The target is an MPN domain-containing protein from unclassified Acidobacteriota, or possibly one domain of it.

Target sequence: MLEAIAAHARRDSPQECCGLLIGSDTEVIEAVATANIAQDPRRRYEVAPAEHFAQIRRCRDERSPDGTPLRVMGVYHSHPHSDPVPSPTDLEQAFEEFLYLIAGPAEPPGAMTIRGYRLRAGAFEVVELMEASIDDR

Starting nanobody, numbered sequentially along its chain: QVQLQESGGGLVQAGGSLRLSCVASGRSISEMLMVWFRQAPGKERKFVAAILGRASSAAESVKGRFTISRDNAKNTVHLQMNSLKPEDTAVYYCHSVDMANDEEYWGKGTQVTVSS

Computed backbone of the complex, before any changes:
């Protein structure tokens, strides 16, 4: 799924892409691409509340393979021209305990990397990303 | 615990306007996803509009006619409904989702009737 996020970020560049993360507290099952409805999508992202709500409703109807409830548990977006680090605006709009994935340029030039963060106690904490699960140790 | 109370419904002629209000008590709605639904007789509830933070959305069928807004100081969400049509006749429900606690709440609804 990280490859799908990177592809979305490349496709939408120079505009920021965005989408929702579906899963449990410990695992992202799906990344759902959403339209960026921000007034200036080259510098900001906004997920349409209707798309956000639709995924919340969908999760109410579905379960993970092990019976754990699915939920919208995070958001991803891209920084086409800056490091994959949360901006002050990202901090102001973040929800506590949500996973935030940010795709941005990496070394060597043309590479894309994805960094994970969670908002805890008013600050973003770095999260280690693993292909099968998210581990914040 | 959040309680939601809708008001502002009633009978209006086609082409008219109504402003619905949803007052929340118990907790602040400033960080919640707030949604308006409507349900016509014999039909399923349908999404009308939603607001989260500064962003808002409306269903295609009401886009340009209905506007959702939030007054955090009064803990209230509004739905401004303009250019009303008979097919807008429904019970309108306020709904809130507290994503931090994965909790949701429903109001009891307010009737909107648009006469031709």
């Amino acid at each position: 799924m990280l490859e799908a996020i990177a592809a979305h970020a490349r496709r939408d560049s120079p505009q920021e892409c965005c989408g929702l993360l579906i899963g449990s507290d410990t695992e992202v099952i799906e990344a759902v691409a959403t339209a960026n409805i921000a007034q200036d999508p080259r510098r900001r992202y906004e997920v349409a509340p209707a798309e956000h709500f639709a995924q919340i409703r969908r999760c109410r109807d579905e379960r993970s393979p092990d019976g754990t409830p699915l939920r919208v548990m995070g958001v991803y977006h891209s920084h086409p021209h800056s490091d994959p680090v949360p901006s002050p605006t990202d901090l102001e709009q973040a929800f506590e305990e949500f996973l935030y994935l940010i795709a941005g340029p990496a070394e060597p030039p043309g590479a894309m990397t994805i960094r994970g963060y969670r908002l805890r106690a008013g600050a973003f904490e770095v999260v280690e990303l693993m292909e099968a699960s998210i581990d914040d140790r | 615990q959040v309680q939601l109370q809708e008001s502002g419904g009633g009978l209006v002629q086609a082409g008219g306007s109504l402003r619905l209000s949803c007052v929340a008590s118990g907790r602040s709605i400033s960080e919640m996803l707030m949604v308006w639904f409507r349900q016509a007789p014999g039909k399923e509830r349908k999404f009308v509009a939603a607001i989260l933070g500064r962003a808002s959305s409306a269903a295609e069928s009401v886009k340009g006619r209905f506007t959702i807004s939030r007054d955090n100081a009064k803990n209230t969400v509004h739905l401004q409904m303009n250019s009303l049509k008979p097919e807008d006749t429904a019970v309108y429900y306020c709904h809130s989702v507290d994503m931090a606690n994965d909790e949701e709440y429903w109001g009891k609804g307010t009737q909107v009737t648009v006469s031709s």

All structures and binding effects described here are computed predictions; none has been measured.

Q: What happens when the binder takes I51->M and S57->W together in CDR2?

A: The variant is a much poorer predicted binder, and the model cannot place it reliably. In the parent sequence, I51 only grazes target P49, while S57 nestles against target P49 and A50 and hydrogen-bonds to the latter's backbone. Tryptophan may be too large there, though the paired mutations share the blame.

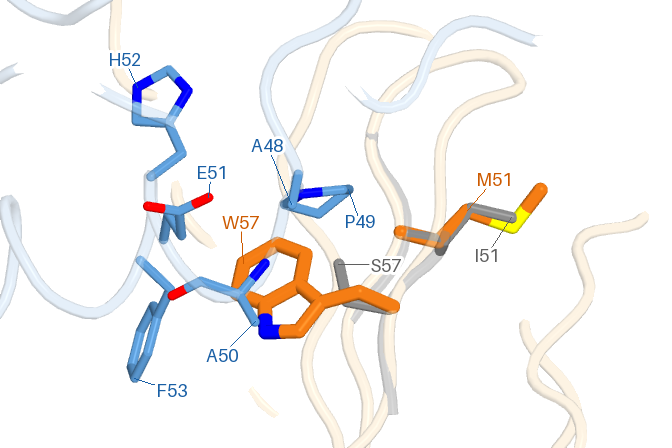
Binder S57->W and I51->M are overlaid on the parent's pose near target P49 and A50, with old side chains gray, new ones orange and target residues blue. Only one of the repeated predictions is pictured each time, with dashes for its possible hydrogen bonds; a bond that most other predictions lack is treated as absent in the text.

Q: How does S57->L fare on its own?

A: It too makes a much poorer predicted binder, with no dependable placement. Leucine adds bulk and lacks serine's hydroxyl, so the close approach to the backbone of target A50 probably calls for a small polar residue.

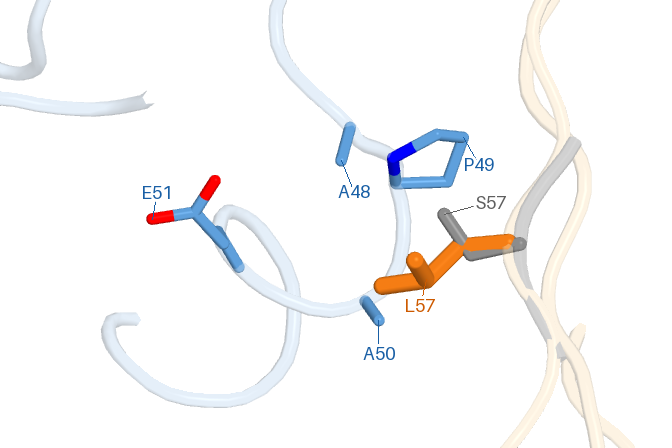
Binder S57->L is overlaid on the parent's pose beside target P49 and A50.

Q: What does L33->Y do in CDR1?

A: The result is a poorer predicted binder, and its position is uncertain. Binder L33 rests against target F53. Tyrosine could in principle pair with that ring, but its longer, rigid side chain may not fit leucine's space.

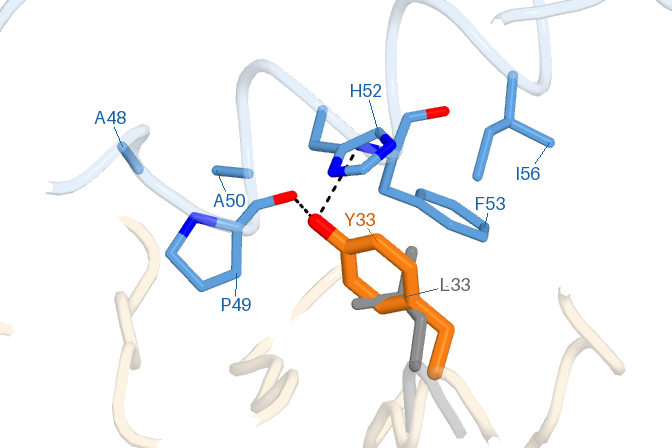
Binder L33->Y appears near target H52, F53 and I56.

Q: What about I51->F in CDR2 with D102->N in CDR3?

A: This variant is a better predicted binder and becomes the parent sequence. Binder F51 skims target P49 just as isoleucine does. N102 gives up aspartate's salt bridge to target R60 for a backbone hydrogen bond with that residue and contact with target R71, while binder V97 loosens from target F53. The new contacts point toward N102, but this pair alone cannot assign the credit.

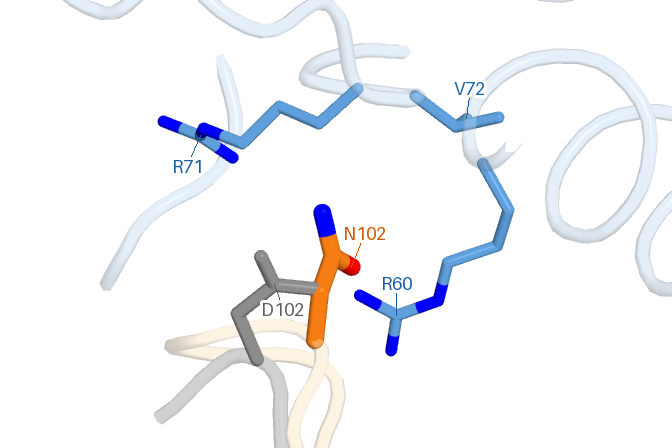
Binder D102->N is shown with target R60, R71 and V72.

Q: How does the binder respond to A50->L in CDR2 plus H95->I in CDR3?

A: It becomes a poorer predicted binder. Binder L50 still meets target P49, but I95 loses histidine's contact with target F53, and the pose shifts. Binder F47 leaves target A50, L52 leaves target P49, and R54 moves away from target R44, while E104 gains packing with target R57. Crowding at position 50 or the missing ring at 95 could be responsible.

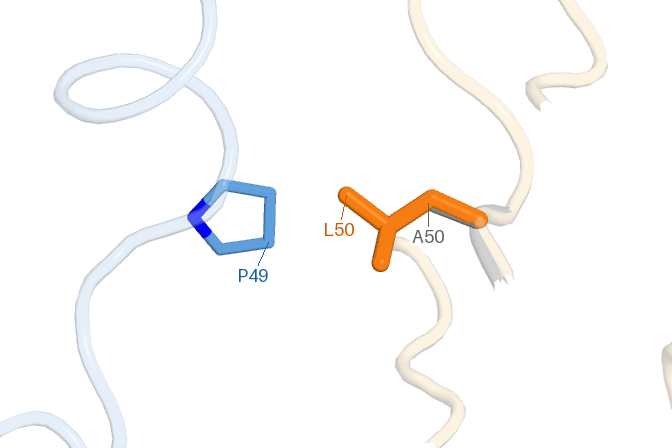
Binder A50->L is shown beside target P49, with the old binder overlaid on the new pose.

Q: What comes of combining S57->R in CDR2 with N102->G in CDR3?

A: A much poorer predicted binder, for which no trustworthy complex emerges. Arginine puts a long, charged chain where serine fits against target P49 and A50, and glycine removes the side chain at a position touching target R71. The earlier results make binder position 57 a suspect, without clearing 102.

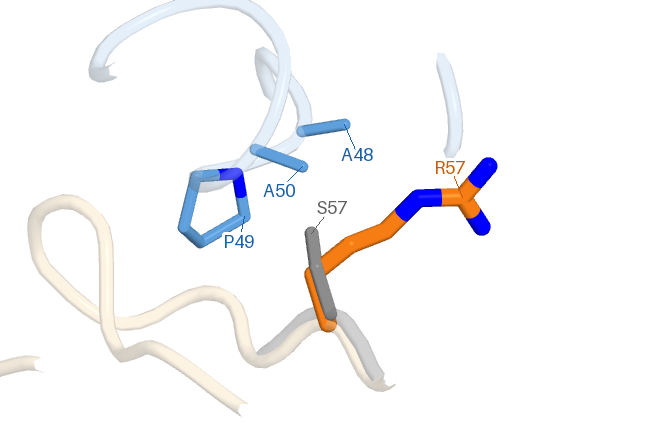
Binder S57->R is overlaid on the parent's pose near target A48, P49 and A50.

Q: Where do V97->I and A100->L, both in CDR3, take the design?

A: They yield a much poorer predicted binder that the model cannot dock convincingly. In the parent sequence, V97 lightly brushes target F53 and I56, and A100 brushes target E97. Light contact need not mean spare room: either larger side chain might disturb the loop, and leucine is an unpromising partner for glutamate.

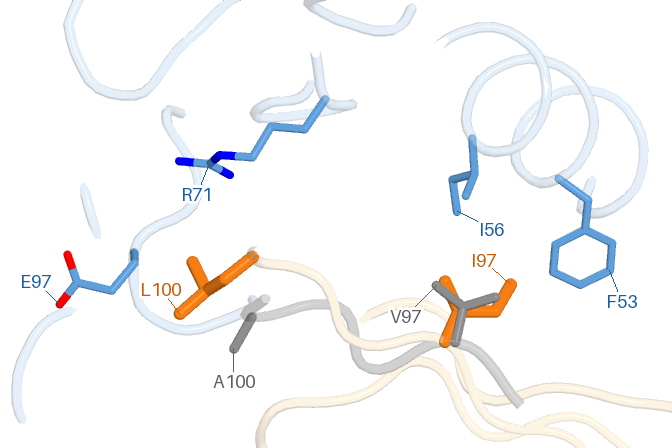
Binder V97->I and A100->L appear with target F53, I56, R71 and E97.

Q: What is the effect of L52->Y and R54->N in CDR2?

A: The pair makes a much poorer predicted binder, with no settled pose. Binder L52 lies against target P49, H52 and F95, where tyrosine may be too bulky. Binder R54 sits near the like charge of target R44 but also touches target Q93, so asparagine could remove useful contact along with any repulsion. The two effects are not separated.

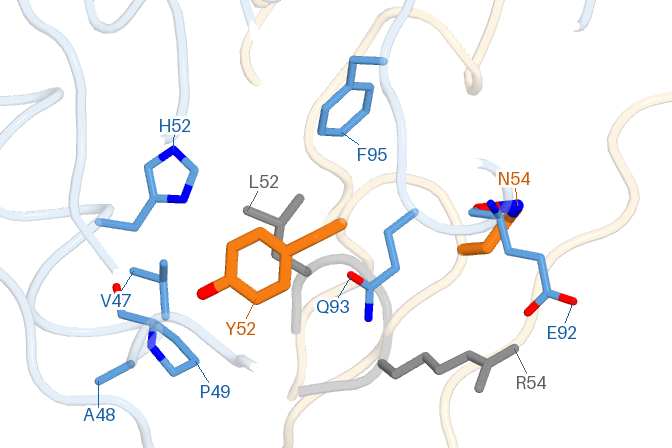
Binder L52->Y and R54->N are shown among target P49, H52, E92, Q93 and F95.

Q: How does S56->T in CDR2 compare with the parent sequence?

A: It is a much poorer predicted binder, and its placement is unreliable. Binder S56 has only glancing contact with target I37 and P49, which hardly explains so large an effect from one added methyl group.

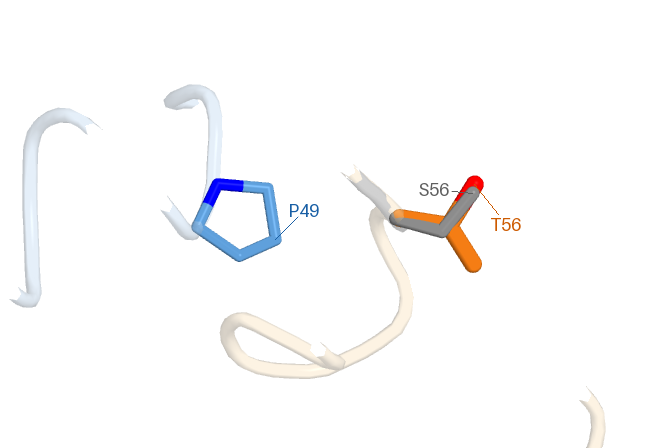
Binder S56->T is overlaid on the parent's pose near target P49.

Q: And S56->F at the same position?

A: Again the variant is a much poorer predicted binder without a credible pose. Threonine and phenylalanine differ greatly, yet both are larger than serine. Perhaps CDR2 needs a small residue here to hold its shape beside target P49.

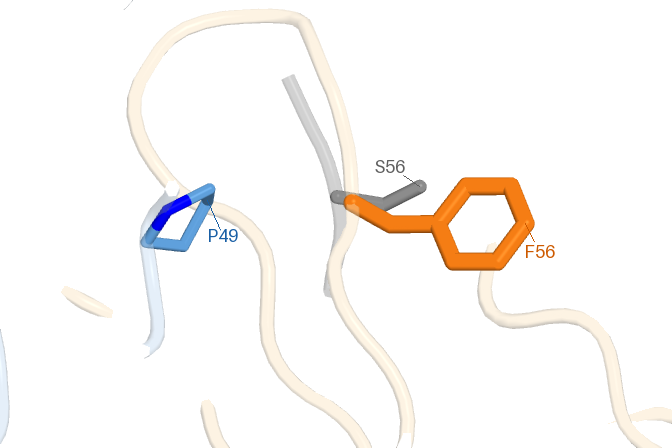
Binder S56->F is overlaid on the parent's pose near target P49.

Q: What does G53->N bring to CDR2?

A: It gives a better predicted binder, which becomes the parent sequence. Glycine makes no lasting contact with the target, whereas N53 hydrogen-bonds to the backbone of target Q93 and lies against both Q93 and F95. A compact amide seems well suited to filling this gap while supplying a polar partner.

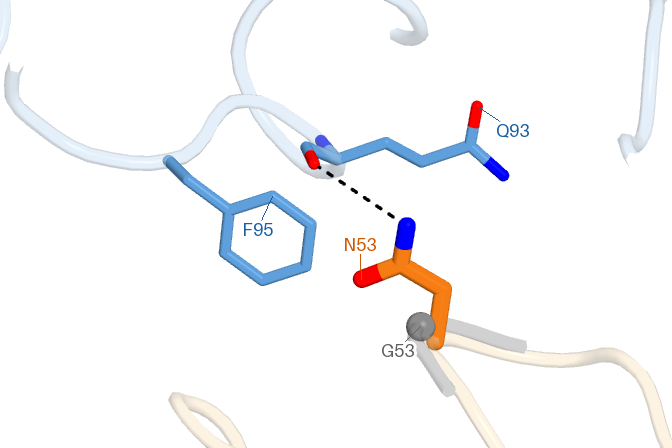
Binder G53->N is shown with target Q93 and F95.

Q: What follows from S57->R in CDR2, this time with E104->G in CDR3?

A: The outcome is a much poorer predicted binder with no reliable orientation. Arginine again replaces the serine that hydrogen-bonds to target A50, and glycine removes the acid that forms salt bridges with target R57 and R60. Either loss could matter, though every variant replacing binder S57 has fared similarly.

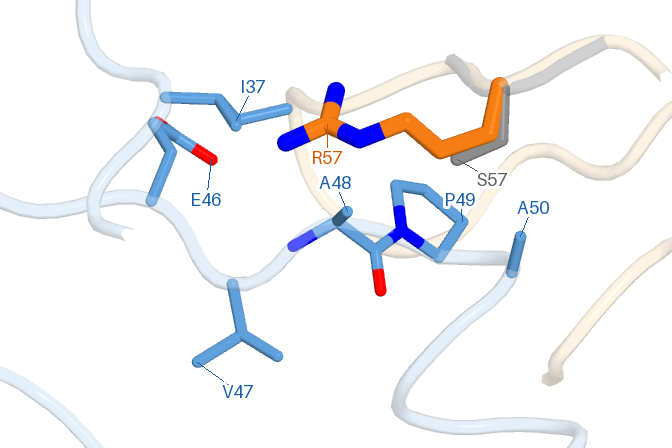
Binder S57->R is overlaid on the parent's pose near target E46, V47, A48, P49 and A50.

Q: What happens with D98->L in CDR3?

A: The variant is a better predicted binder and takes over as the parent sequence. Neither side chain makes sustained contact with the target. Elsewhere, binder N102 gains a hydrogen bond to the backbone of target V72, while binder A55 loses contact with target E46 and binder E104 loses its salt bridge to target R57. The benefit is presumably indirect, perhaps through the shape of CDR3.

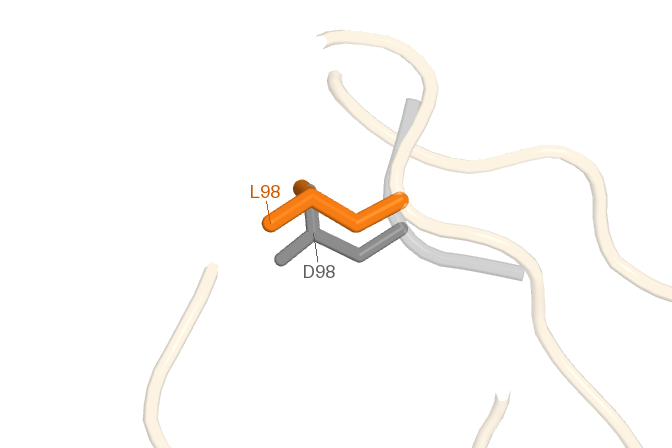
Binder D98->L is shown, with no target residue close enough to be drawn.

Q: How does V97->T in CDR3 turn out?

A: It is about as good a predicted binder as the parent sequence, which stays. Binder V97 now touches target F53 and I56, and threonine keeps only I56. The two side chains have similar shapes, so size may matter more here than a fully nonpolar surface.

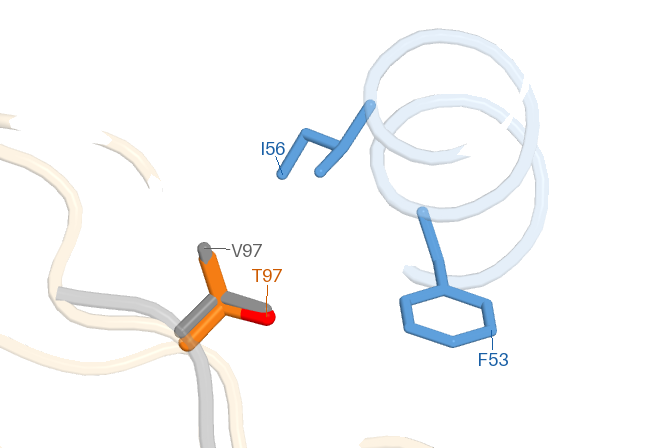
Binder V97->T appears with target F53 and I56.

Q: What does L52->W do in CDR2?

A: Tryptophan makes this a poorer predicted binder. It keeps leucine's contact with target P49 but loses target H52 and F95. Binder N53 also loses its hydrogen bond and packing with target Q93, and binder M99 parts from target F98. A large ring seems to spoil the neighbors' fit, consistent with the earlier tyrosine variant.

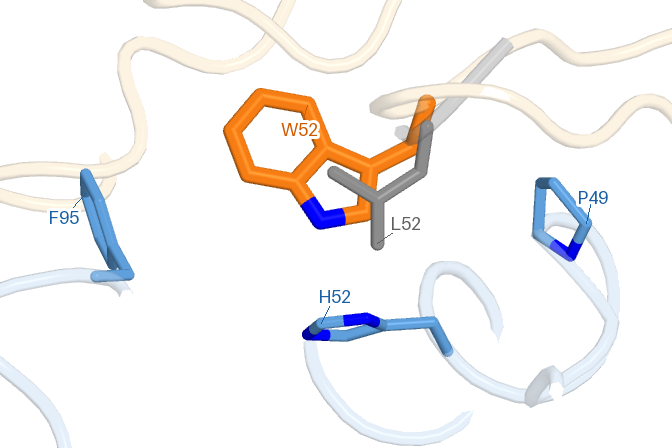
Binder L52->W is shown with target P49, H52 and F95.

Q: What if F51->I restores the starting residue in CDR2?

A: The predicted binder is neither clearly better nor poorer, and the parent sequence is kept. Both residues only skim target P49, although binder F47 loses contact with target F53. Phenylalanine appears dispensable in this background, suggesting that D102->N drives the earlier paired gain.

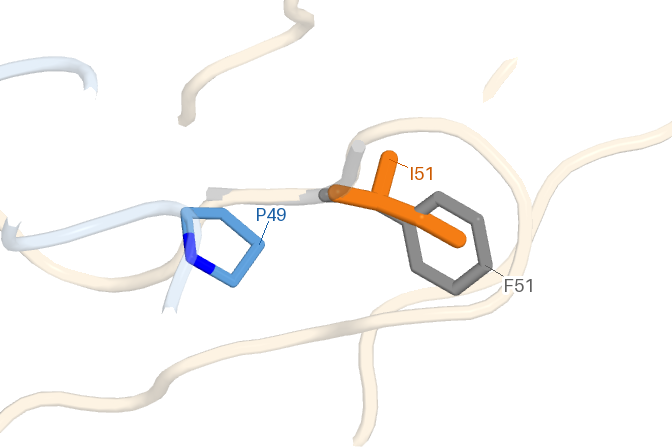
Binder F51->I is shown near target P49.

The best design carries I51->F, G53->N, D98->L and D102->N. It is a much better predicted binder than the starting nanobody, and its interface is modelled with confidence.

Final sequence: QVQLQESGGGLVQAGGSLRLSCVASGRSISEMLMVWFRQAPGKERKFVAAFLNRASSAAESVKGRFTISRDNAKNTVHLQMNSLKPEDTAVYYCHSVLMANNEEYWGKGTQVTVSS

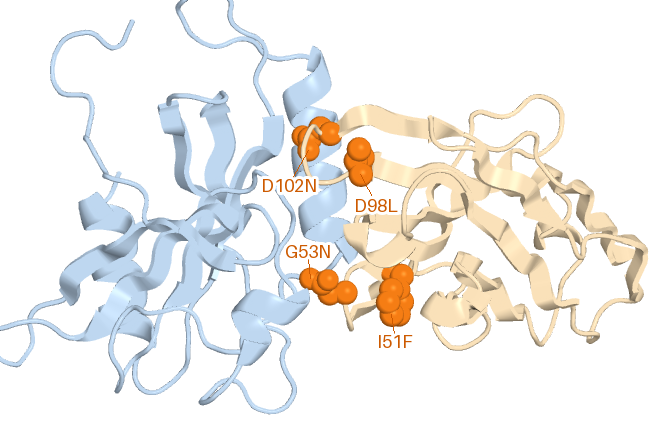
The final complex shows the target in pale blue and the binder in pale orange, with side chains that differ from the start as orange spheres.

For this target, the predictions favor close-fitting, mostly nonpolar cover for the helix bearing P49, A50, H52, F53 and I56. Binder L33, V35, F37, F47, H95 and V97 surround target F53, while binder A50, L52 and A55 meet target P49. Binder L52 and M99 both reach target H52 and F95, and M99 extends to target F98.

Around that patch, the predictions favor compact polar residues that hydrogen-bond to the target's backbone: binder S57 to target A50, N53 to target Q93, and N102 to target V72. The modelled interface also retains salt bridges from binder E104 to target R60 and from binder R54 to target E92, though neither is tested alone. Leucine is preferred to aspartate at binder position 98, while position 51 accepts isoleucine or phenylalanine and position 97 accepts valine or threonine.

The predictions chiefly discourage added bulk: anything tried in place of serine at binder positions 56 and 57, and large aromatic rings at 33 and 52. Enlarging binder positions 50, 97 or 100 also looks risky, although that evidence comes only from paired mutations.